Tuning an antibody Fv against HypC

The target is the bacterial hydrogenase maturation factor HypC: MCLAIPAQILEIGADNMAVLDSRGCRLNASLVLLPGCAVGDWVIVHVGFALSRIDAEEARVTLALLDGVFPEEASA

The starting Fv, with heavy (HC) and light (LC) chains each numbered sequentially: VH: DVQLQQSGAELVRPGASVKLSCKASGYTSDHSLSHWVKQTPVHGLEWIGAINLDTGRTAYSQKFKGKATKTADKSSSTAYMELRSLTSEDSAVYYCTITDGEDGGALYWGQGTLVTVSS VL: DIVMTQSPKSMSMSVGERVTLSCKASENIHNFLSWYQQKPEQSPKLLIYGASNRFTGVPDRFTGSGSATDFTLTLSSVQAEDLADYYCGQFGSAPLTFGAGTKLELK

Predicted starting complex, target first:
């Protein structure tokens, strides 16, 4: 799926490659398209790239909606 | 719907450069990436790189660093790719593609541009 | 780089037969897998995204399944217009990579 996904940066390695977590799922993404990232930042990942930063609450809400776990409990 | 119109076929000499274009219509730039893909019978489909059409930031496959340069004109929704120091290995069909975060990352393809490098 | 391996390389089928195409990833790509159809002298077209979601306008005889490393594309009843090359592509990690394709032919 090419869907944009909220994820939290766990570590940043060589060549702007990051390891991220999305709901317990480990992802790899390049930070080359989004300068200035730090470990702990929440980002939107699309097609293996971090594209934008989001705050933790926005990430939590978005992840719940994408997973469909709490559709009636989401404020959306 | 997104429509991608690519520039026409190119016949070029070794050592020259060529600049290909891809104009998008029906497209918004939020969370979207423009990609270029090379197709040859020998290597199949190869990803060259991406550009964020909103910010102009680029990423390249390691194989194509130094060969390809991507740019974009946000006001005209046009992505460009320049291929330099052309050799016969660069002869291929080049596709522009776009992924759109709004549509769950569905990939849209242009019609392709044939580049032929010959002496 | 994640290697995408498709099988078979080609197959010949009669109209109405059930076809199953395989795509295997060298690493876990979760469900970040798309299937494309390419007819002669045309660009690729998206069929399936997210391993199992049909793109708009794709007939329901096309079904994607699988996750992690093993993926399949199934045509429940092949039609003449389905004759094409079929590619899988992974979009979970850069560089984005594609399989070598499967050619579907009529007998």
């Amino acid at each position: 799926m090419c869907l944009a996904i909220p994820a939290q940066i766990l570590e940043i390695g060589a060549d702007n490659m990051a390891v991220l977590d999305s709901r317990g799922c480990r992802l790899n993404a390049s930070l080359v398209l989004l300068p200035g990232c730090a470990v702990g930042d929440w980002v939107i990942v699309h097609v293996g790239f971090a594209l934008s930063r989001i705050d933790a609450e926005e990430a939590r809400v978005t992840l719940a909606l994408l997973d469909g776990v709490f559709p009636e409990e989401a404020s959306a | 719907d997104v429509q991608l119109q690519q520039s026409g076929a190119e016949l070029v000499r070794p050592g020259a450069s060529v600049k290909l274009s891809c104009k998008a219509s029906g497209y918004t730039s939020d969370h979207s990436l423009s990609h270029w893909v090379k197709q040859t019978p020998v290597h199949g489909l190869e990803w060259i790189g991406a550009i964020n059409l909103d910010t102009g930031r680029t990423a390249y496959s390691q194989k194509f660093k130094g060969k390809a340069t991507k740019t974009a004109d946000k006001s005209s929704s046009t992505a460009y790719m320049e291929l330099r120091s052309l050799t016969s290995e660069d002869s291929a069909v080049y596709y522009c593609t776009i992924t759109d975060g709004e549509d769950g990352g569905a990939l849209y393809w242009g019609q392709g541009t044939l580049v032929t490098v010959s002496s | 780089d994640i290697v995408m391996t498709q099988s078979p390389k080609s197959m010949s089928m009669s109209v109405g037969e059930r076809v199953t195409l395989s795509c295997k990833a060298s690493e876990n790509i979760h469900n970040f897998l798309s299937w494309y159809q390419q007819k002669p002298e045309q660009s690729p077209k998206l069929l399936i995204y997210g391993a199992s979601n049909r793109f708009t306008g794709v007939p329901d005889r096309f079904t994607g399944s699988g996750s992690a490393t093993d993926f399949t594309l199934t045509l429940s009843s092949v039609q003449a217009e389905d004759l094409a090359d079929y590619y899988c592509g992974q979009f979970g990690s850069a560089p984005l990579t594609f399989g070598a394709g499967t050619k579907l032919e009529l007998k």

All structures and binding effects here are computed predictions, and none was measured in an experiment.

The first variant is LC His30Trp/Phe32Ala, in CDR-L1. LC His30 lies against target Cys25 and Leu27 and hydrogen bonds to the Arg26 backbone, while LC Phe32 covers target Leu27. Predicted affinity is lower than for the starting design, which remains the reference. The variant has no reliable modelled placement, so its contacts are unknown. Losing a hydrogen bond or an aromatic contact could be responsible.

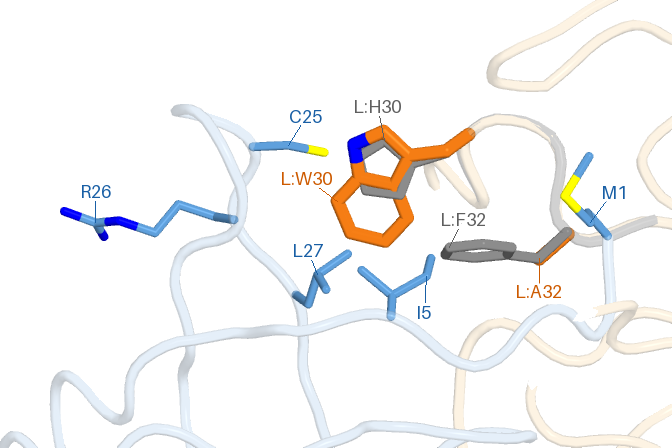
LC His30Trp/Phe32Ala overlaid on the reference pose, with old side chains gray, new ones orange and target residues, including Cys25, Arg26 and Leu27, blue. Throughout, dashed lines are the polar contacts of just the one model drawn; some don't hold up in repeat predictions, and the text doesn't count them.

Next comes HC Asp100Thr with LC Phe91Thr. HC Asp100 in CDR-H3 only grazes target His46, and LC Phe91 in CDR-L3 rests on target Val47. This variant is predicted to bind better and becomes the reference. Both threonines keep those contacts, while hydrogen bonds to the target Leu3 and Arg26 backbones disappear and LC Leu96 loosens from target Val47. The contacts do not explain the gain.

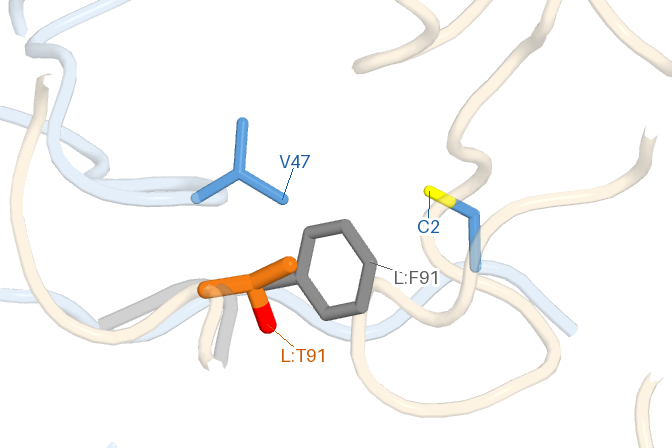
LC Phe91Thr beside target Cys2 and Val47.

HC Gly101Leu is then paired with LC Ala94Ser. The CDR-H3 glycine makes a backbone-to-backbone hydrogen bond with target Leu3, and the CDR-L3 alanine sits against target Phe49. Predicted affinity rises, and both changes carry forward. The leucine trades that bond for packing against target His46, the serine stays on Phe49, and LC His30 regains its bond to target Arg26. Burying more surface with leucine plausibly helps, though the changes were not tested separately.

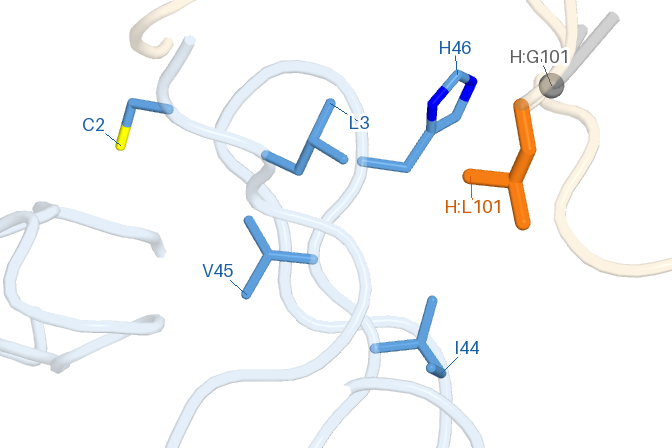
HC Gly101Leu near target Leu3, Ile44 and His46.

The following variant combines HC Gly105Asn and LC Ser94Tyr. HC Gly105 in CDR-H3 brushes target His46 and Val47, and LC Ser94 contacts target Phe49. Predicted affinity falls sharply, so the reference stands. The asparagine reaches target Leu3 and hydrogen bonds to His46, and the tyrosine covers target Gly48 and Phe49. The added contacts may come at the price of crowding, or of losing the glycine's backbone freedom.

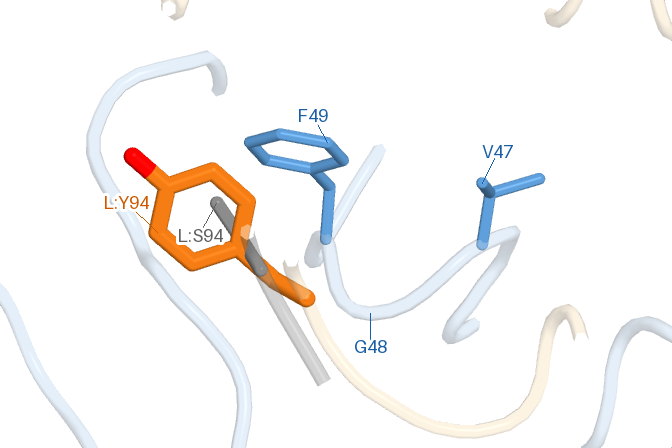
LC Ser94Tyr beside target Val47, Gly48 and Phe49.

HC Asn52Tyr/Thr99Ser/Gly104Glu spans CDR-H2 and CDR-H3. HC Asn52 just reaches target Leu51, HC Thr99 hydrogen bonds to target His46 and lies against it and Val47, and HC Gly104 has no lasting contact. Predicted affinity is higher, making this the reference. The tyrosine packs against target Leu51, the serine keeps the hydrogen bonding without the packing, and the glutamate skims target Met1. HC His31 loses its contacts with target Leu51 and Ser52. An aromatic ring covering a leucine is a reasonable explanation, but any of the three changes could contribute.

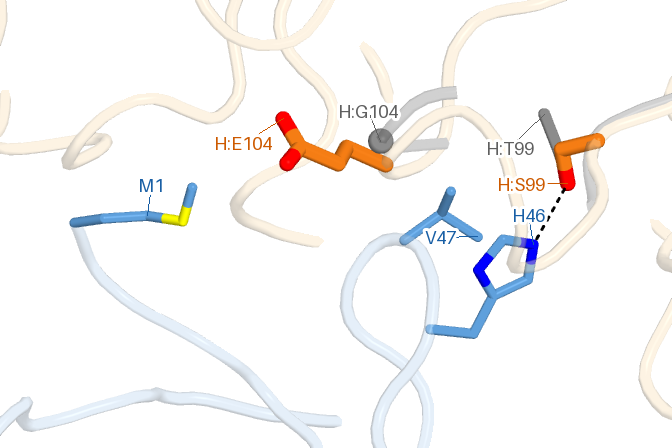
HC Thr99Ser/Gly104Glu with target Met1, His46 and Val47.

HC Thr55Asn/Arg57Gln alters CDR-H2, where the threonine has no consistent partner and the arginine lies across target Leu33 and Pro35. The variant is predicted to bind much worse and is dropped. The glutamine keeps both contacts, and the asparagine adds a hydrogen bond to the target Leu33 backbone, so contacts do not account for the loss. HypC is acidic overall, and the arginine's positive charge may matter.

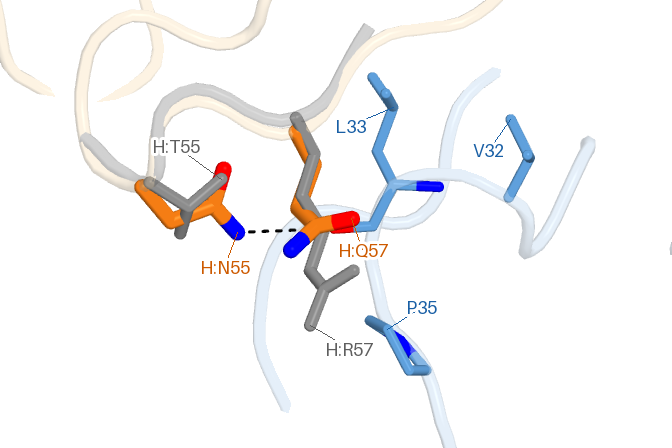
HC Thr55Asn/Arg57Gln near target Val32, Leu33 and Pro35.

HC His31Leu/Tyr52Ile replaces two rings with aliphatic side chains. The CDR-H1 histidine touches target Ile44, and the tyrosine touches target Leu51. Predicted affinity falls, and neither change is kept. The new leucine takes over target Leu51, while the isoleucine and HC Ala59 meet target Leu33. Position 31 no longer covers Ile44, which suggests that shape matters here as well as hydrophobicity.

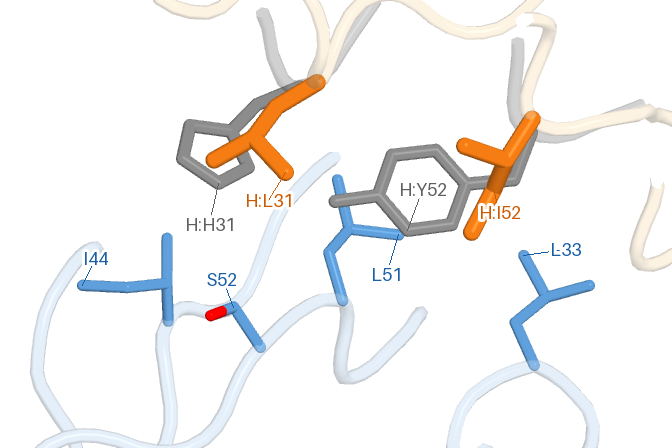
HC His31Leu/Tyr52Ile with target Leu33, Ile44, Leu51 and Ser52.

Another variant introduces HC Tyr52Trp and LC Leu96Trp. The tyrosine rests on target Leu51, and the CDR-L3 leucine lightly touches target Val47. Predicted affinity is far lower, leaving the reference in place. No dependable pose emerges, so crowding by the bulky indole rings is only a guess.

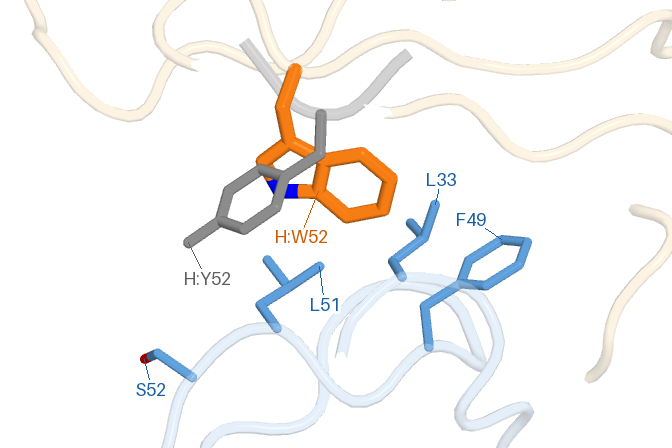
HC Tyr52Trp overlaid on the reference pose near target Leu33, Phe49 and Leu51.

In HC His31Tyr/Thr55Asn/Arg57Gln, the outgoing histidine contacts target Ile44, the threonine nothing steadily, and the arginine target Leu33 and Pro35. The combination is predicted to bind far worse and is set aside. HC Tyr31 spreads over target Ile44, Leu51 and Ser52, and the asparagine and glutamine behave as before. The wider tyrosine contact apparently cannot offset the CDR-H2 pair.

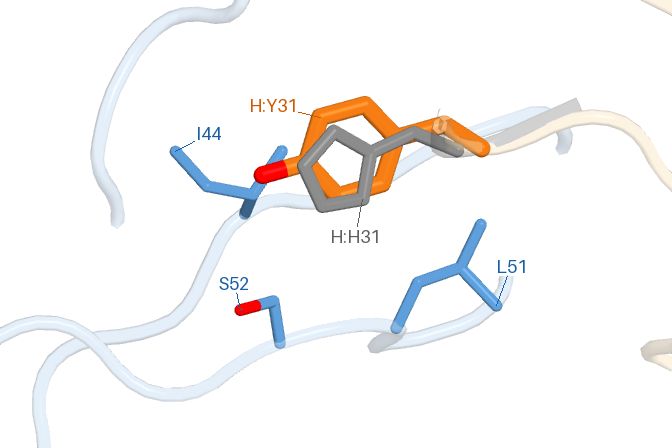
HC His31Tyr beside target Ile44, Leu51 and Ser52.

HC His31Tyr/Arg57Gln/Ala106Met replaces the same histidine and arginine, plus a CDR-H3 alanine with no stable target contact. Predicted affinity again falls steeply, and the reference holds. The tyrosine and glutamine repeat their contacts and the methionine finds no partner, while HC Ala59 gains target Leu33 and LC Phe32 gains target Leu3. A large loss therefore occurs even with HC Thr55 intact.

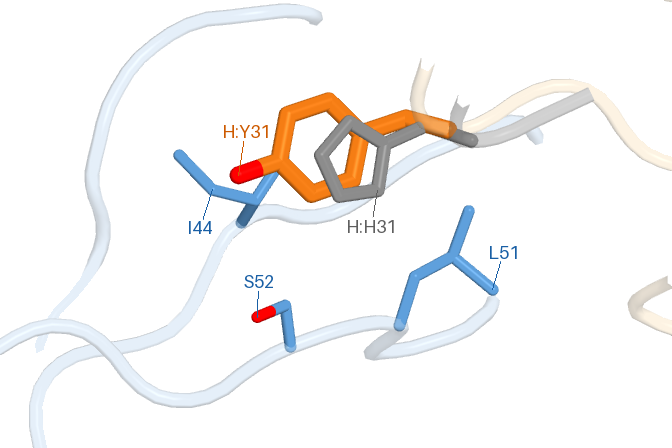
HC His31Tyr with target Ile44, Leu51 and Ser52.

HC His31Tyr/Arg57Gln/Thr58Ala takes its third change in CDR-H2, at a threonine that grazes target Val32 and Leu33. Predicted affinity is much lower, so this is also discarded. The tyrosine contacts the same patch, the glutamine retains only target Leu33, and the alanine brushes that residue. HC Arg57Gln is the common suspect, although HC His31Tyr may carry its own cost.

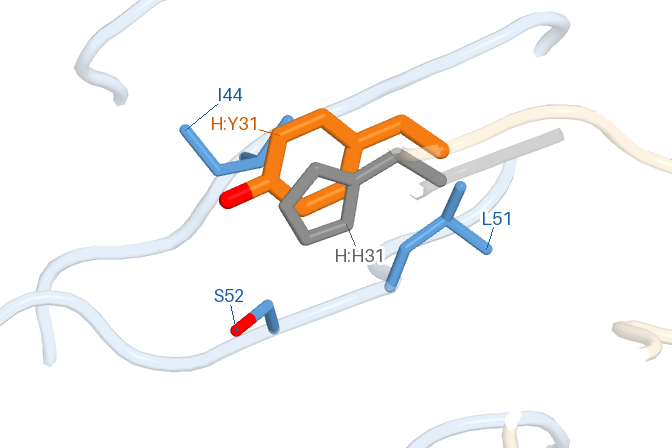
Target Ile44, Leu51 and Ser52 around HC His31Tyr.

HC Arg57Glu/Thr100Pro reverses the charge over target Leu33 and Pro35 and replaces a threonine that skims target His46. It is predicted to bind much worse and is not retained. The glutamate keeps the packing, the proline's backbone accepts a hydrogen bond from target His46, and HC His31 leaves target Ile44. This fits a preference for positive charge at HC position 57, though proline could also strain CDR-H3.

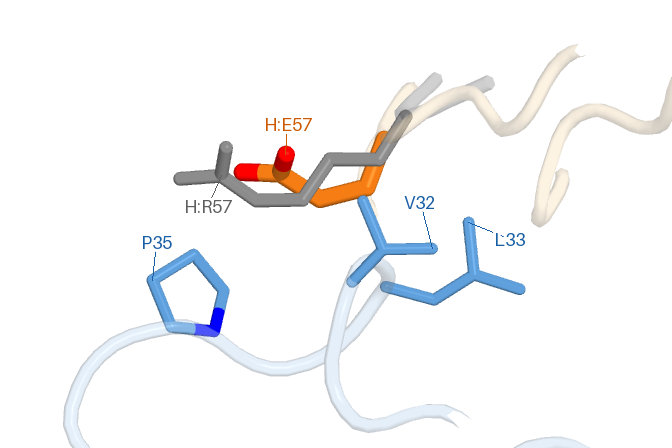
HC Arg57Glu near target Val32, Leu33 and Pro35.

HC Tyr52Trp now comes with LC Ser93Gly. The tyrosine covers target Leu51, and the CDR-L3 serine just meets target Gly48. Predicted affinity is lower, and the reference is unchanged. The tryptophan stays on Leu51, the glycine brushes target Val47 and Gly48, and HC His31 recovers its contacts with target Leu51 and Ser52. Nothing in these contacts explains the decline.

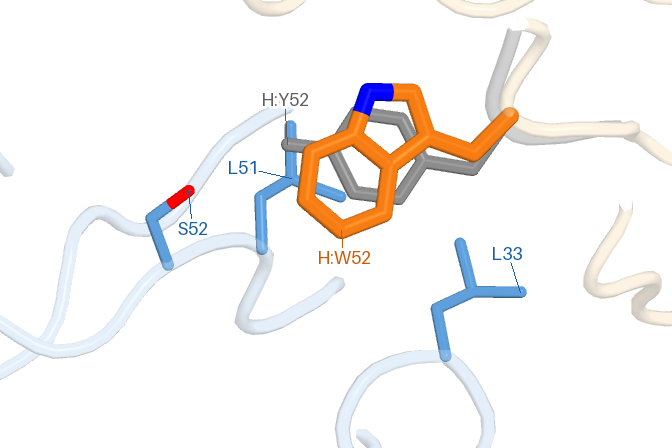
HC Tyr52Trp beside target Leu33, Leu51 and Ser52.

LC Gly92Phe/Ser94Arg enlarges two CDR-L3 residues. The glycine lightly touches target Asn28 and Gly48, and the serine sits on target Phe49. Predicted affinity falls a long way, and the changes are dropped. The complex cannot be modelled with confidence. As with LC Ser94Tyr, this loop may lack room for large side chains.

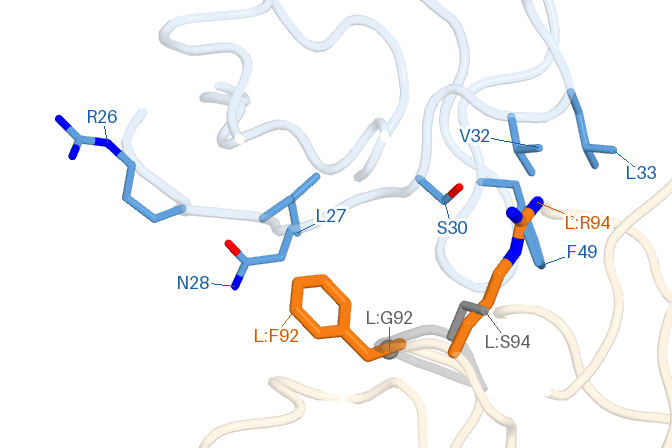
LC Gly92Phe/Ser94Arg overlaid on the reference pose near target Leu27, Asn28 and Phe49.

HC Leu33Ile/Ala59Thr is combined with LC Thr91Lys. HC Leu33 in CDR-H1 nestles among target Leu33, His46, Val47 and Leu51, HC Ala59 in CDR-H2 meets target Phe49, and LC Thr91 meets target Val47. The variant is predicted to bind far worse and is not kept. It has no trustworthy pose, but added beta-branching or a buried lysine could disrupt this largely nonpolar patch.

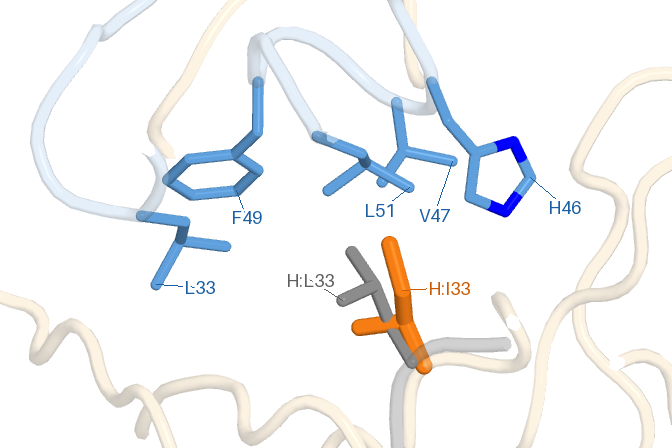
HC Leu33Ile overlaid on the reference pose with target Leu33, His46, Val47 and Leu51.

The best design overall carries HC Asn52Tyr/Thr99Ser/Asp100Thr/Gly101Leu/Gly104Glu and LC Phe91Thr/Ala94Ser. Its predicted affinity is far higher than that of the start, and its interface is modelled with moderate confidence.

Its sequence is: VH: DVQLQQSGAELVRPGASVKLSCKASGYTSDHSLSHWVKQTPVHGLEWIGAIYLDTGRTAYSQKFKGKATKTADKSSSTAYMELRSLTSEDSAVYYCTISTLEDEGALYWGQGTLVTVSS VL: DIVMTQSPKSMSMSVGERVTLSCKASENIHNFLSWYQQKPEQSPKLLIYGASNRFTGVPDRFTGSGSATDFTLTLSSVQAEDLADYYCGQTGSSPLTFGAGTKLELK

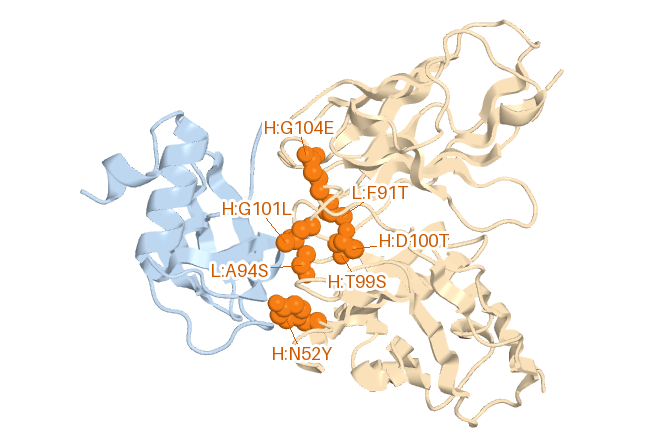
The final complex, with HypC pale blue, the Fv pale orange and side chains that differ from the start as orange spheres.

The predictions favor a binder that closely covers the mostly hydrophobic target stretch from Ile44 to Leu51. HC Leu33 and Leu101 supply aliphatic packing around target His46, and HC Ser99 supplies hydrogen bonds to it. The rings of HC His31 and Tyr52 cover target Ile44 and Leu51, respectively. Compact residues seem to suit target Val47 and Phe49, with LC Thr91 on the valine and LC Ser94 and HC Ala59 joining framework HC Trp47 on the phenylalanine. At the edges, the predictions favor HC Arg57 over target Leu33 and Pro35, and LC His30 and Phe32 near target Cys2 and Cys25 to Leu27.

They disfavor replacing HC Arg57 with glutamine or glutamate, adding bulky or positively charged residues to CDR-L3, and exchanging HC Tyr52 for isoleucine or tryptophan. Every variant combines changes, so each preference for a single position remains an inference.